# Fitting a minibinder to the surface of EutN

How does a helix hold on to a surface built mostly from strands and loops? The site considered here mixed nonpolar side chains, which benefit from being covered, with polar side chains and backbone groups, which need a partner when they lose their water. A binder had to accommodate both.

The target was the bacterial ethanolamine utilization protein EutN: MILAKVLGPVVATAKHPSFIGRTIYVVQPVDSQKKPTGKSFLALDNVQARKEDLVLVLREGNGCRQILKDDLAPVNALITGIVDQVD

The starting design was a minibinder of 92 residues: SNVANSFAMNLIAIAAFWQFGQMDSMLGTLENIKKILERNAEAKEQLEVAEEIKRFIERARKGEIEFEKDGLEIIEITARVGRKYYGIEFSL

Co-folded model of the target and the binder:
């Protein structure tokens, strides 16, 4: 699991059955000091996260890989938790 | 169907990365779209757009694009091919 910051939702539309009724976010991976650690990526929301939330992300390709059977799939991640203010 | 779905998801991704200023992620996703076009071209236009994407990526890495304007343009070119060859209805 990795830590990431929610940059905002995907708003462009092209209908895909796997994502109907789901919000997809652009997320920026960060370290424990909130410093960027890699390229941003797409993640499916499972916890009603919002823009600017710090979240825990599980990077699994199973859902998207099973549906697409494609090494070029752009969504391989699930938001599993919101990190509360701990400071 | 698999090709069209893969194209659609990558098209959604480049639009999202563009909107949030994520150039590196957008360029990586454009590489995926280029590969889809090259692997599945049935018409010259699909290969011409793949070459346009390649040139956009090269110019972007040299700092020779205006990201907001030129990024929107490559999204529109890509969306047009997606609609014509893969039946994808796309909107920003």
């Amino acid at each position: 699991m990795i830590l990431a910051k929610v940059l905002g939702p995907v708003v462009a539309t092209a209908k895909h059955p796997s994502f109907i009724g789901r919000t997809i976010y652009v997320v920026q991976p960060v370290d424990s000091q909130k410093k960027p650690t890699g390229k941003s990526f797409l993640a499916l929301d499972n916890v009603q996260a919002r823009k600017e939330d710090l979240v825990l992300v599980l990077r699994e390709g199973n859902g998207c890989r099973q549906i697409l059977k494609d090494d070029l799939a752009p969504v391989n991640a699930l938001i599993t938790g919101i990190v509360d203010q701990v400071d | 169907s698999n090709v069209a779905n893969s194209f659609a998801m990558n098209l959604i991704a480049i639009a999202a990365f563009w909107q949030f200023g994520q150039m590196d992620s957008m360029l990586g996703t454009l590489e995926n779209i280029k590969k889809i076009l090259e692997r599945n071209a049935e018409a010259k236009e699909q290969l011409e757009v793949a070459e346009e994407i390649k040139r956009f990526i090269e110019r972007a890495r040299k700092g020779e694009i205006e990201f907001e304007k030129d990024g929107l343009e490559i999204i529109e070119i890509t969306a047009r091919v997606g609609r014509k060859y893969y039946g994808i209805e796309f909107s920003l």

Its first helix lay across the site, with further contacts from the second helix, the loop between them and the C-terminal tail. Each mutant was made from the best design so far, called the reference, and compared with it. All structures and effects on binding were computed predictions, and none was measured.

## F20D and R39N

The pair F20D and R39N was strongly disfavored by the calculation. In the reference, Phe20 of the first helix covered target Leu7, Gly8, Pro9 and Val26, while Arg39 of the second only grazed target Leu72. The mutant could not be placed reliably. A carboxylate on that nonpolar patch was a plausible cause, although neither substitution was tested alone.

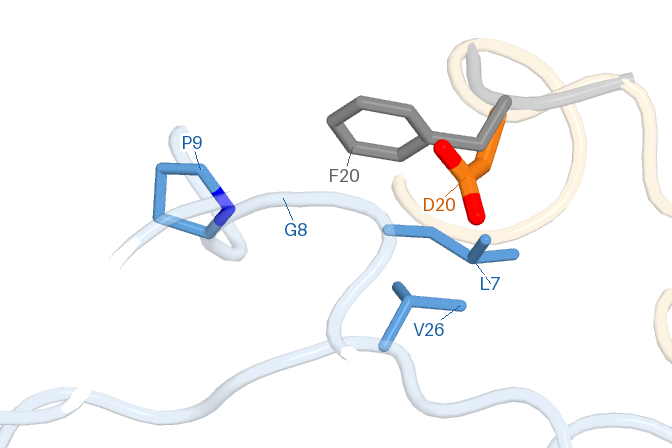
F20D is shown with the mutant laid onto the reference pose, the old side chain gray, the new one orange, and target Leu7, Gly8, Pro9 and Val26 blue. Each close-up shows one of several predicted models, with close polar atoms joined by dashes; the discussion ignores those that don't recur across predictions.

## F20L, D24K and E89L

Combining F20L, D24K and E89L gave a mutant far inferior by the score. Binder Leu20 kept the phenylalanine's partners except target Pro9. In the second helix, Asp24 had rested against target Lys39, which Lys24 scarcely reached, perhaps because like charges repel. Tail position 89 remained peripheral, and the loss could not be assigned to one substitution.

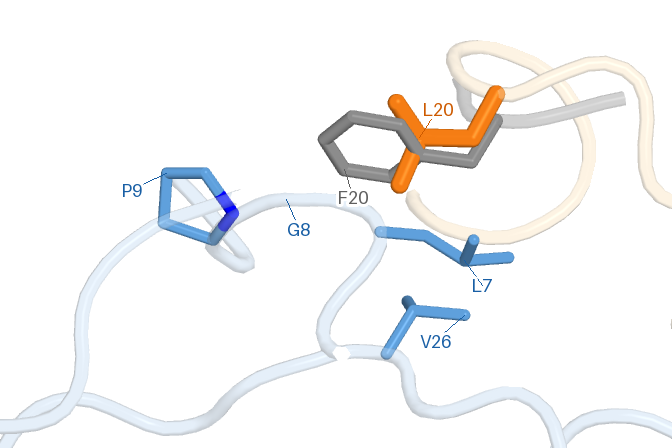
F20L is shown with target Leu7, Gly8, Pro9 and Val26.

## I12V, A16L and F17W

The first-helix substitutions I12V, A16L and F17W were heavily disfavored. Binder Ile12 had contacted target Ala14, binder Ala16 had met target Val10, and binder Phe17 had nestled among target Val26, Ser40, Phe41 and Leu42. No dependable arrangement emerged for the mutant. Enlarging neighboring positions 16 and 17 may have crowded the helix off the surface.

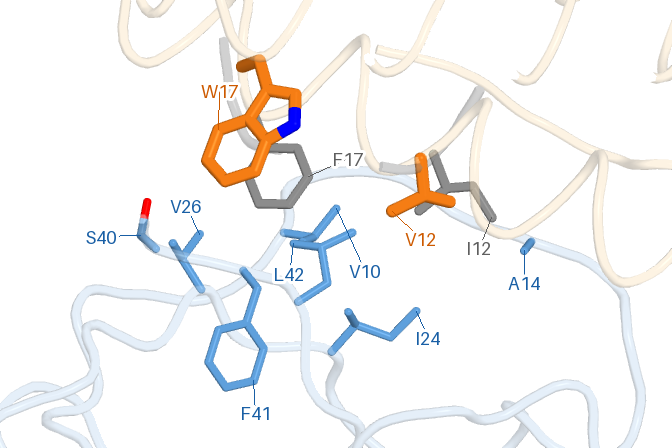
F17W and I12V are shown with target Val10, Ala14, Ile24, Val26, Ser40, Phe41 and Leu42.

## A16D, F17Y and D24S

With A16D, F17Y and D24S, the design was far inferior by the score, and its placement was uncertain. Binder Asp16 would have brought a charge beside target Val10, and binder Tyr17 a hydroxyl into largely nonpolar surroundings. Binder Ser24 also gave up the charge near target Lys39. Any of these could have contributed.

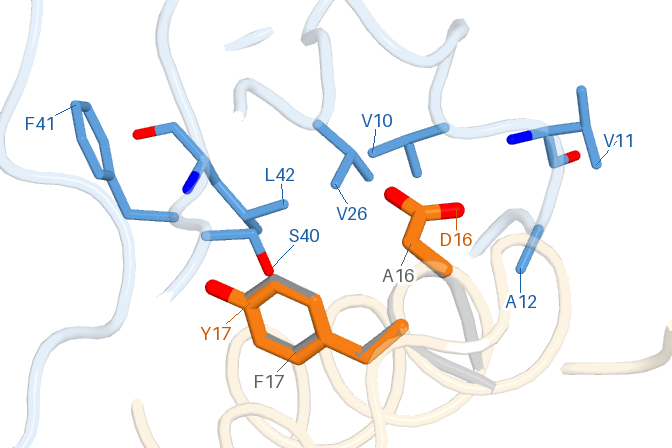
F17Y and A16D are shown with the mutant laid onto the reference pose, near target Val10, Val26, Phe41 and Leu42.

## S91G

The tail substitution S91G left the score essentially unchanged and was not retained. Binder Ser91 had hydrogen-bonded to target Thr13 through both backbone and side chain. Glycine kept the backbone pairing and bonded to that threonine through its main chain alone, suggesting that the serine hydroxyl was dispensable.

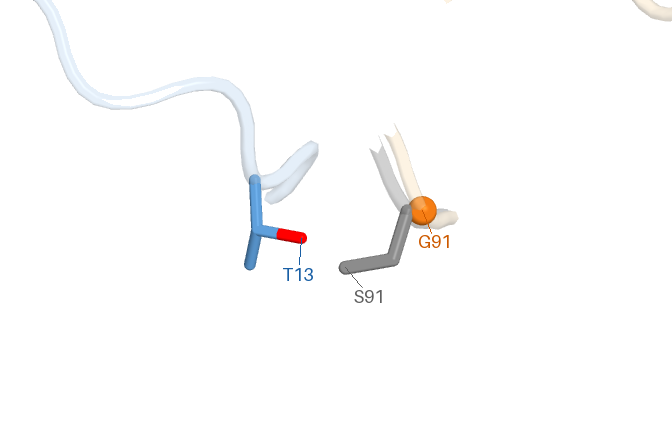
S91G is shown beside target Thr13.

## Q19A, S25T and N32I

Together, Q19A, S25T and N32I were strongly disfavored, and no convincing complex was predicted. Binder Gln19 had brushed target Val11. In the second helix, Ser25 had hydrogen-bonded to the backbone and side chain of target Ser40, and binder Asn32 had leaned on target Leu72. Threonine's extra methyl may have disturbed those bonds, but its effect was not isolated.

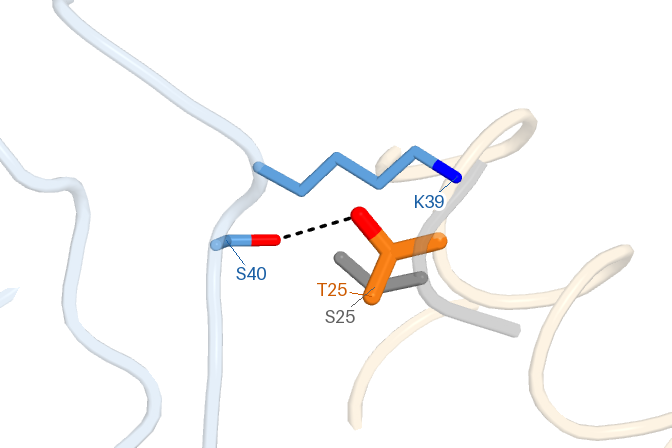
S25T is shown with target Lys39 and Ser40.

## F17V

On its own, F17V was far inferior by the score. Where the binder's ring had engaged target Val26, Ser40, Phe41 and Leu42, valine only skimmed the first two. New contacts elsewhere, with target Val11 and Lys15, did not compensate. The short, branched side chain probably left this patch underfilled.

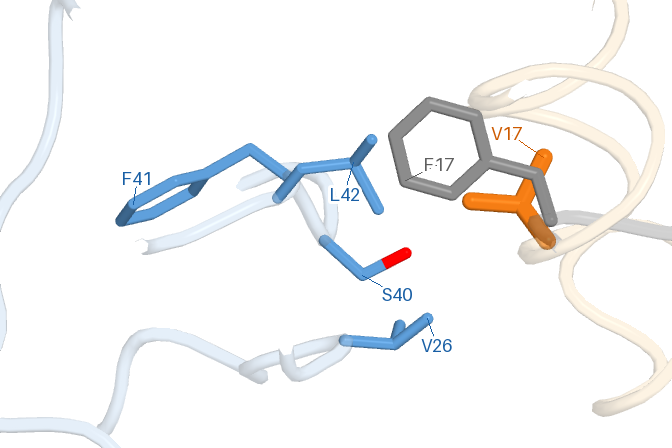
F17V is shown with target Val26, Ser40, Phe41 and Leu42.

## A16G and E51K

The pair A16G and E51K was favored by the calculation and became the reference. Binder Ala16 had pressed on target Val10, whereas glycine only lightly touched target Val10 and Val26. Position 51, in the third helix, had no persistent target contact in either form. Losing a methyl may have eased the fit, but the contacts did not establish a cause.

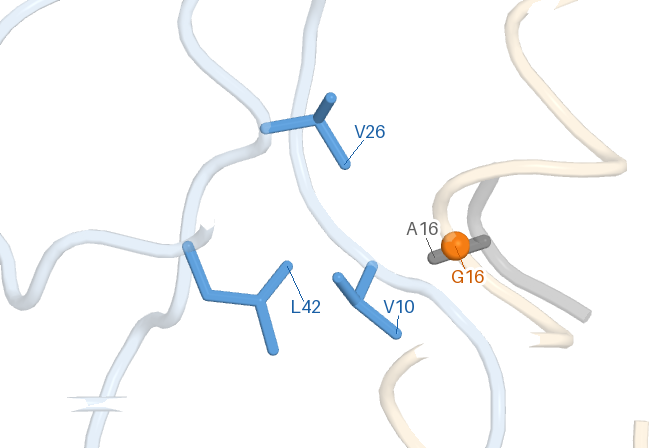
A16G is shown with target Val10, Val26 and Leu42.

## A8Y

Adding A8Y produced a design superior by the score, and it was carried forward. Alanine at this first-helix position had made no lasting contact. Tyrosine lay against target Lys15, His16 and Phe19 and hydrogen-bonded to the backbone of target Ala14 and His16, while binder Ile12 gained target Leu42. A ring tipped with a hydroxyl apparently suited a loop offering both packing surface and available backbone.

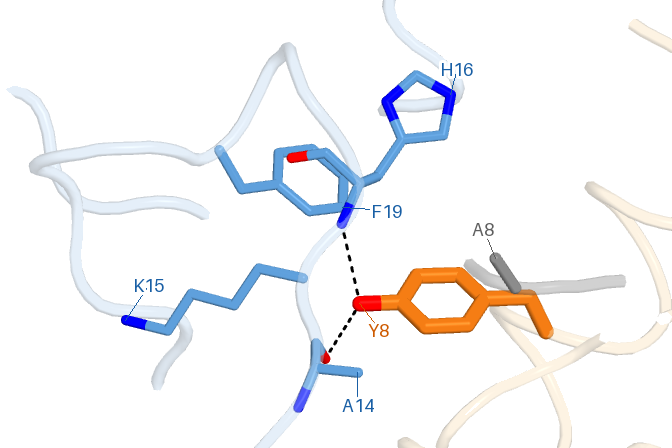
A8Y is shown with target Ala14, Lys15, His16 and Phe19.

## M23R

M23R was neither favored nor disfavored, so the reference stayed. Neither methionine nor arginine at this second-helix position steadily touched the target, which probably explained why the added charge mattered so little.

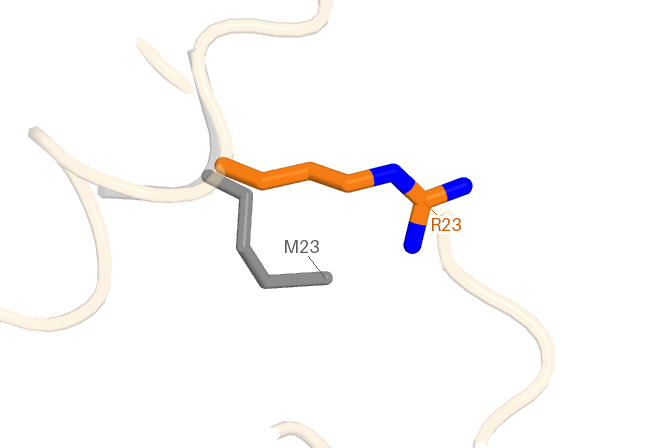
M23R is shown with no target residue near enough to draw.

## Q19S, E89P and F90L

The mutant carrying Q19S, E89P and F90L was heavily disfavored. Binder Ser19 lost glancing contacts with target Pro9 and Val11. In the tail, Pro89 remained marginal, and Leu90 still covered target Ala12. Farther away, binder Tyr8 stopped packing against target Lys15 and His16, so the combination may have unsettled the fit along that loop.

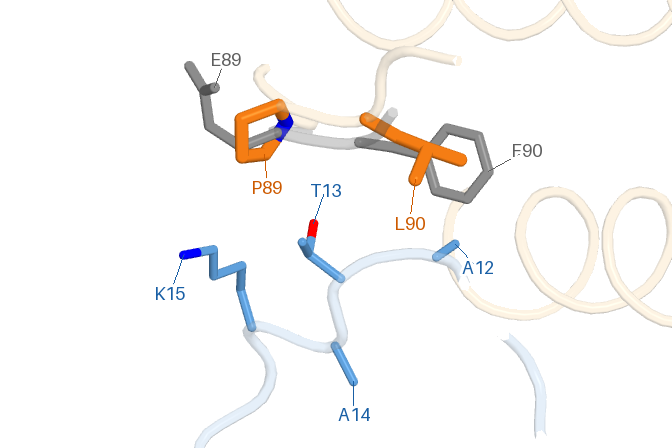
F90L and E89P are shown with target Ala12, Thr13, Ala14 and Lys15.

## F17M and L92R

F17M with L92R was inferior by the score. Binder Met17 made only light contact with target Val26, Ser40 and Phe41 and no longer reached target Leu42. The binder's terminal residue exchanged a faint touch on target Val11 for one on Ala12. As with valine, poorer filling at position 17 seemed the likelier explanation.

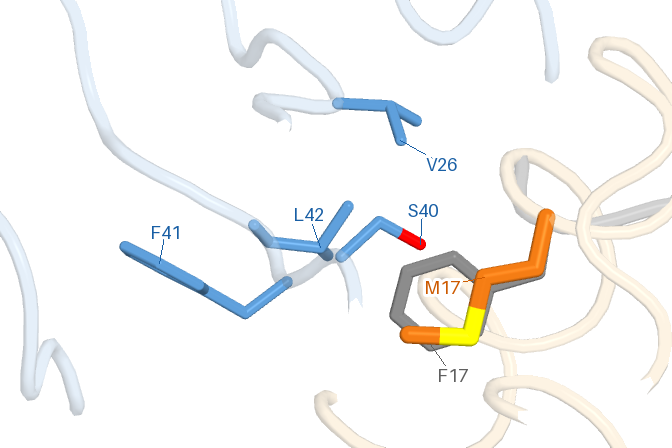
F17M is shown with target Val26, Ser40, Phe41 and Leu42.

## G16N and F90D

Introducing G16N and F90D made the design far inferior by the score, with no trustworthy position on the target. Asparagine added polar bulk where binder Gly16 had approached target Val10 and Val26. Aspartate replaced the tail's ring over target Ala12 with a charge. Both were plausible mismatches for nonpolar partners.

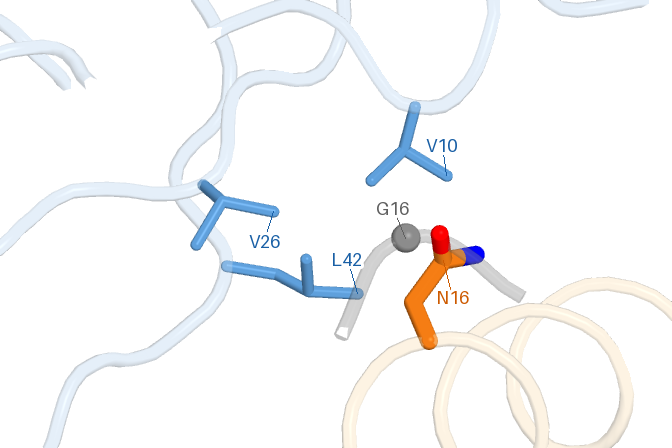
G16N is shown with target Val10, Val26 and Leu42.

## Y8A, Q19H and I74M

Y8A, Q19H and I74M were, as a group, strongly disfavored by the calculation. Binder Ala8 lost the tyrosine's hydrogen bonds and merely grazed target Ala14 and His16. Binder His19 made no steady contact, nor did either residue at position 74 in the fourth helix. Removing tyrosine probably contributed, given its earlier benefit alone.

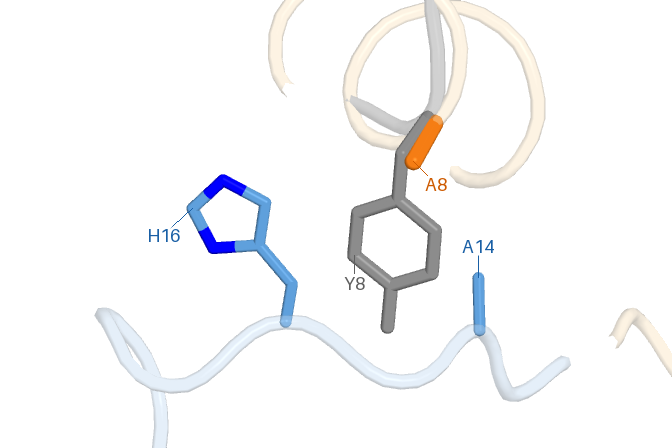
Y8A is shown with the old binder laid onto the new pose, beside target Ala14 and His16.

## Q22Y

The single substitution Q22Y proved far inferior by the score. From the loop after the first helix, Gln22 had contacted target Leu7 and Ser40 and hydrogen-bonded to the serine. Tyrosine kept the packing without the bond. Binder Phe17 also lost target Val26, and binder Phe20 lost target Pro9. Despite new backbone bonds to target Lys15, the larger ring seemed to disturb the central fit.

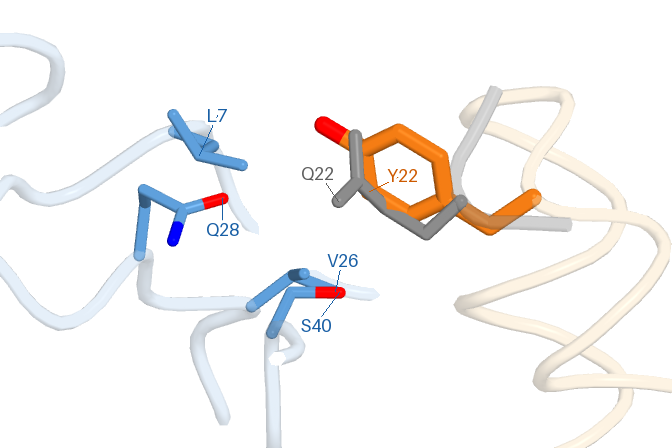
Q22Y is shown with target Leu7, Val26, Gln28 and Ser40.

## F20M

F20M came out about level with the reference and was not kept. Binder Met20 covered target Leu7, Gly8 and Val26 but missed Pro9. An aromatic ring therefore appeared optional here. Leucine had kept the same partners, so losing target Pro9 was unlikely to explain that earlier mutant's large decline by itself.

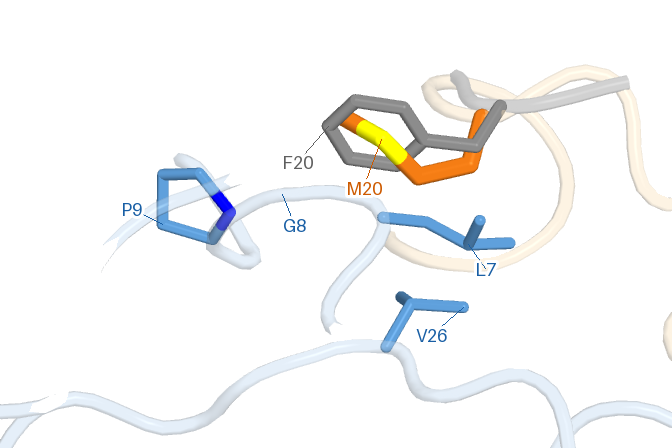
F20M is shown with target Leu7, Gly8, Pro9 and Val26.

## N5I, F20H and D24E

The combination of N5I, F20H and D24E was favored by the calculation, and all three entered the reference. Binder Asn5 had brushed target His16, whereas isoleucine settled against target Pro74. Binder His20 gave up target Leu7 but kept Gly8, Pro9 and Val26, adding a hydrogen bond to the proline's backbone. Binder Glu24 only grazed target Lys39. The new packing and the new bond were both reasonable sources of the gain, and could not be separated.

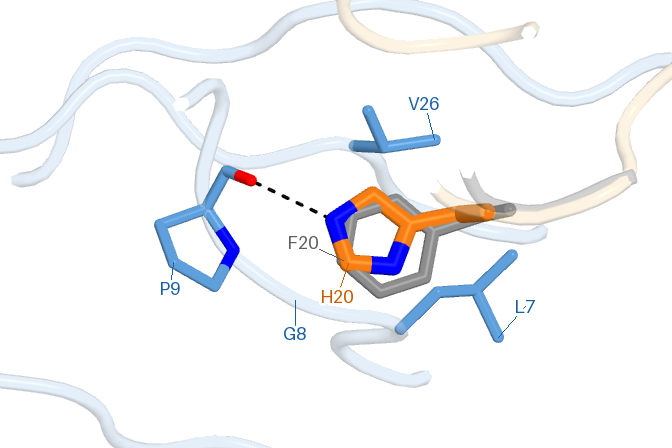
F20H is shown with target Leu7, Gly8, Pro9 and Val26.

## F90N

F90N was inferior by the score. Binder Phe90 had covered target Ala12 and Ala14, while asparagine found no stable partner. Binder Ser91 also lost its backbone pairing with target Thr13, and binder Tyr8 lost its hold on target His16. The ring may thus have helped seat its neighbors along this loop.

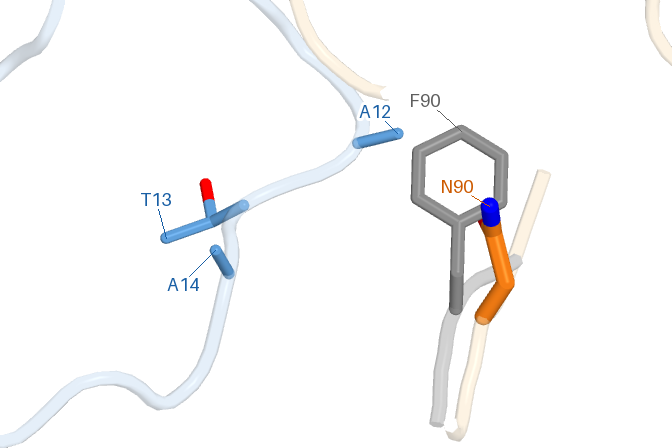
F90N is shown with target Ala12, Thr13 and Ala14.

## N5I, A8Y, A16G, F20H, D24E and E51K together

The best design carried these six substitutions: SNVAISFYMNLIAIAGFWQHGQMESMLGTLENIKKILERNAEAKEQLEVAKEIKRFIERARKGEIEFEKDGLEIIEITARVGRKYYGIEFSL

It was far superior to the start by the score, and its interface was predicted with confidence.

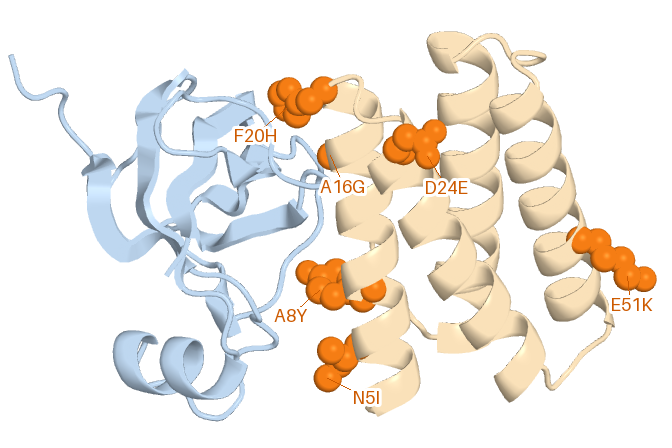
The whole final complex is shown with the target pale blue, the binder pale orange and the side chains that differ from the start as orange spheres.

What, then, did this target want? At the center, the predictions favored binder Phe17 against target Val26, Ser40, Phe41 and Leu42, supported by nonpolar residues at binder positions 5, 9, 12 and 13. Every mutant that replaced this ring was disfavored, although only valine was tested alone. Binder position 16 appeared to need a very small residue, as leucine, aspartate and asparagine each occurred in strongly disfavored combinations. Binder position 20 accepted phenylalanine, methionine or histidine, the last pairing a ring with a backbone hydrogen bond.

Along the target loop from Ala12 to His16, the predictions favored binder Tyr8 for packing and hydrogen bonding, binder Phe90 for nonpolar cover, and backbone pairing from binder position 91. Around target Ser40, they favored keeping the binder's polar Gln22 and Ser25. The changes to avoid were a small side chain at binder position 17, tyrosine at 22 and asparagine at 90, and, less certainly, bulk at 16 or a carboxylate facing any of the nonpolar patches.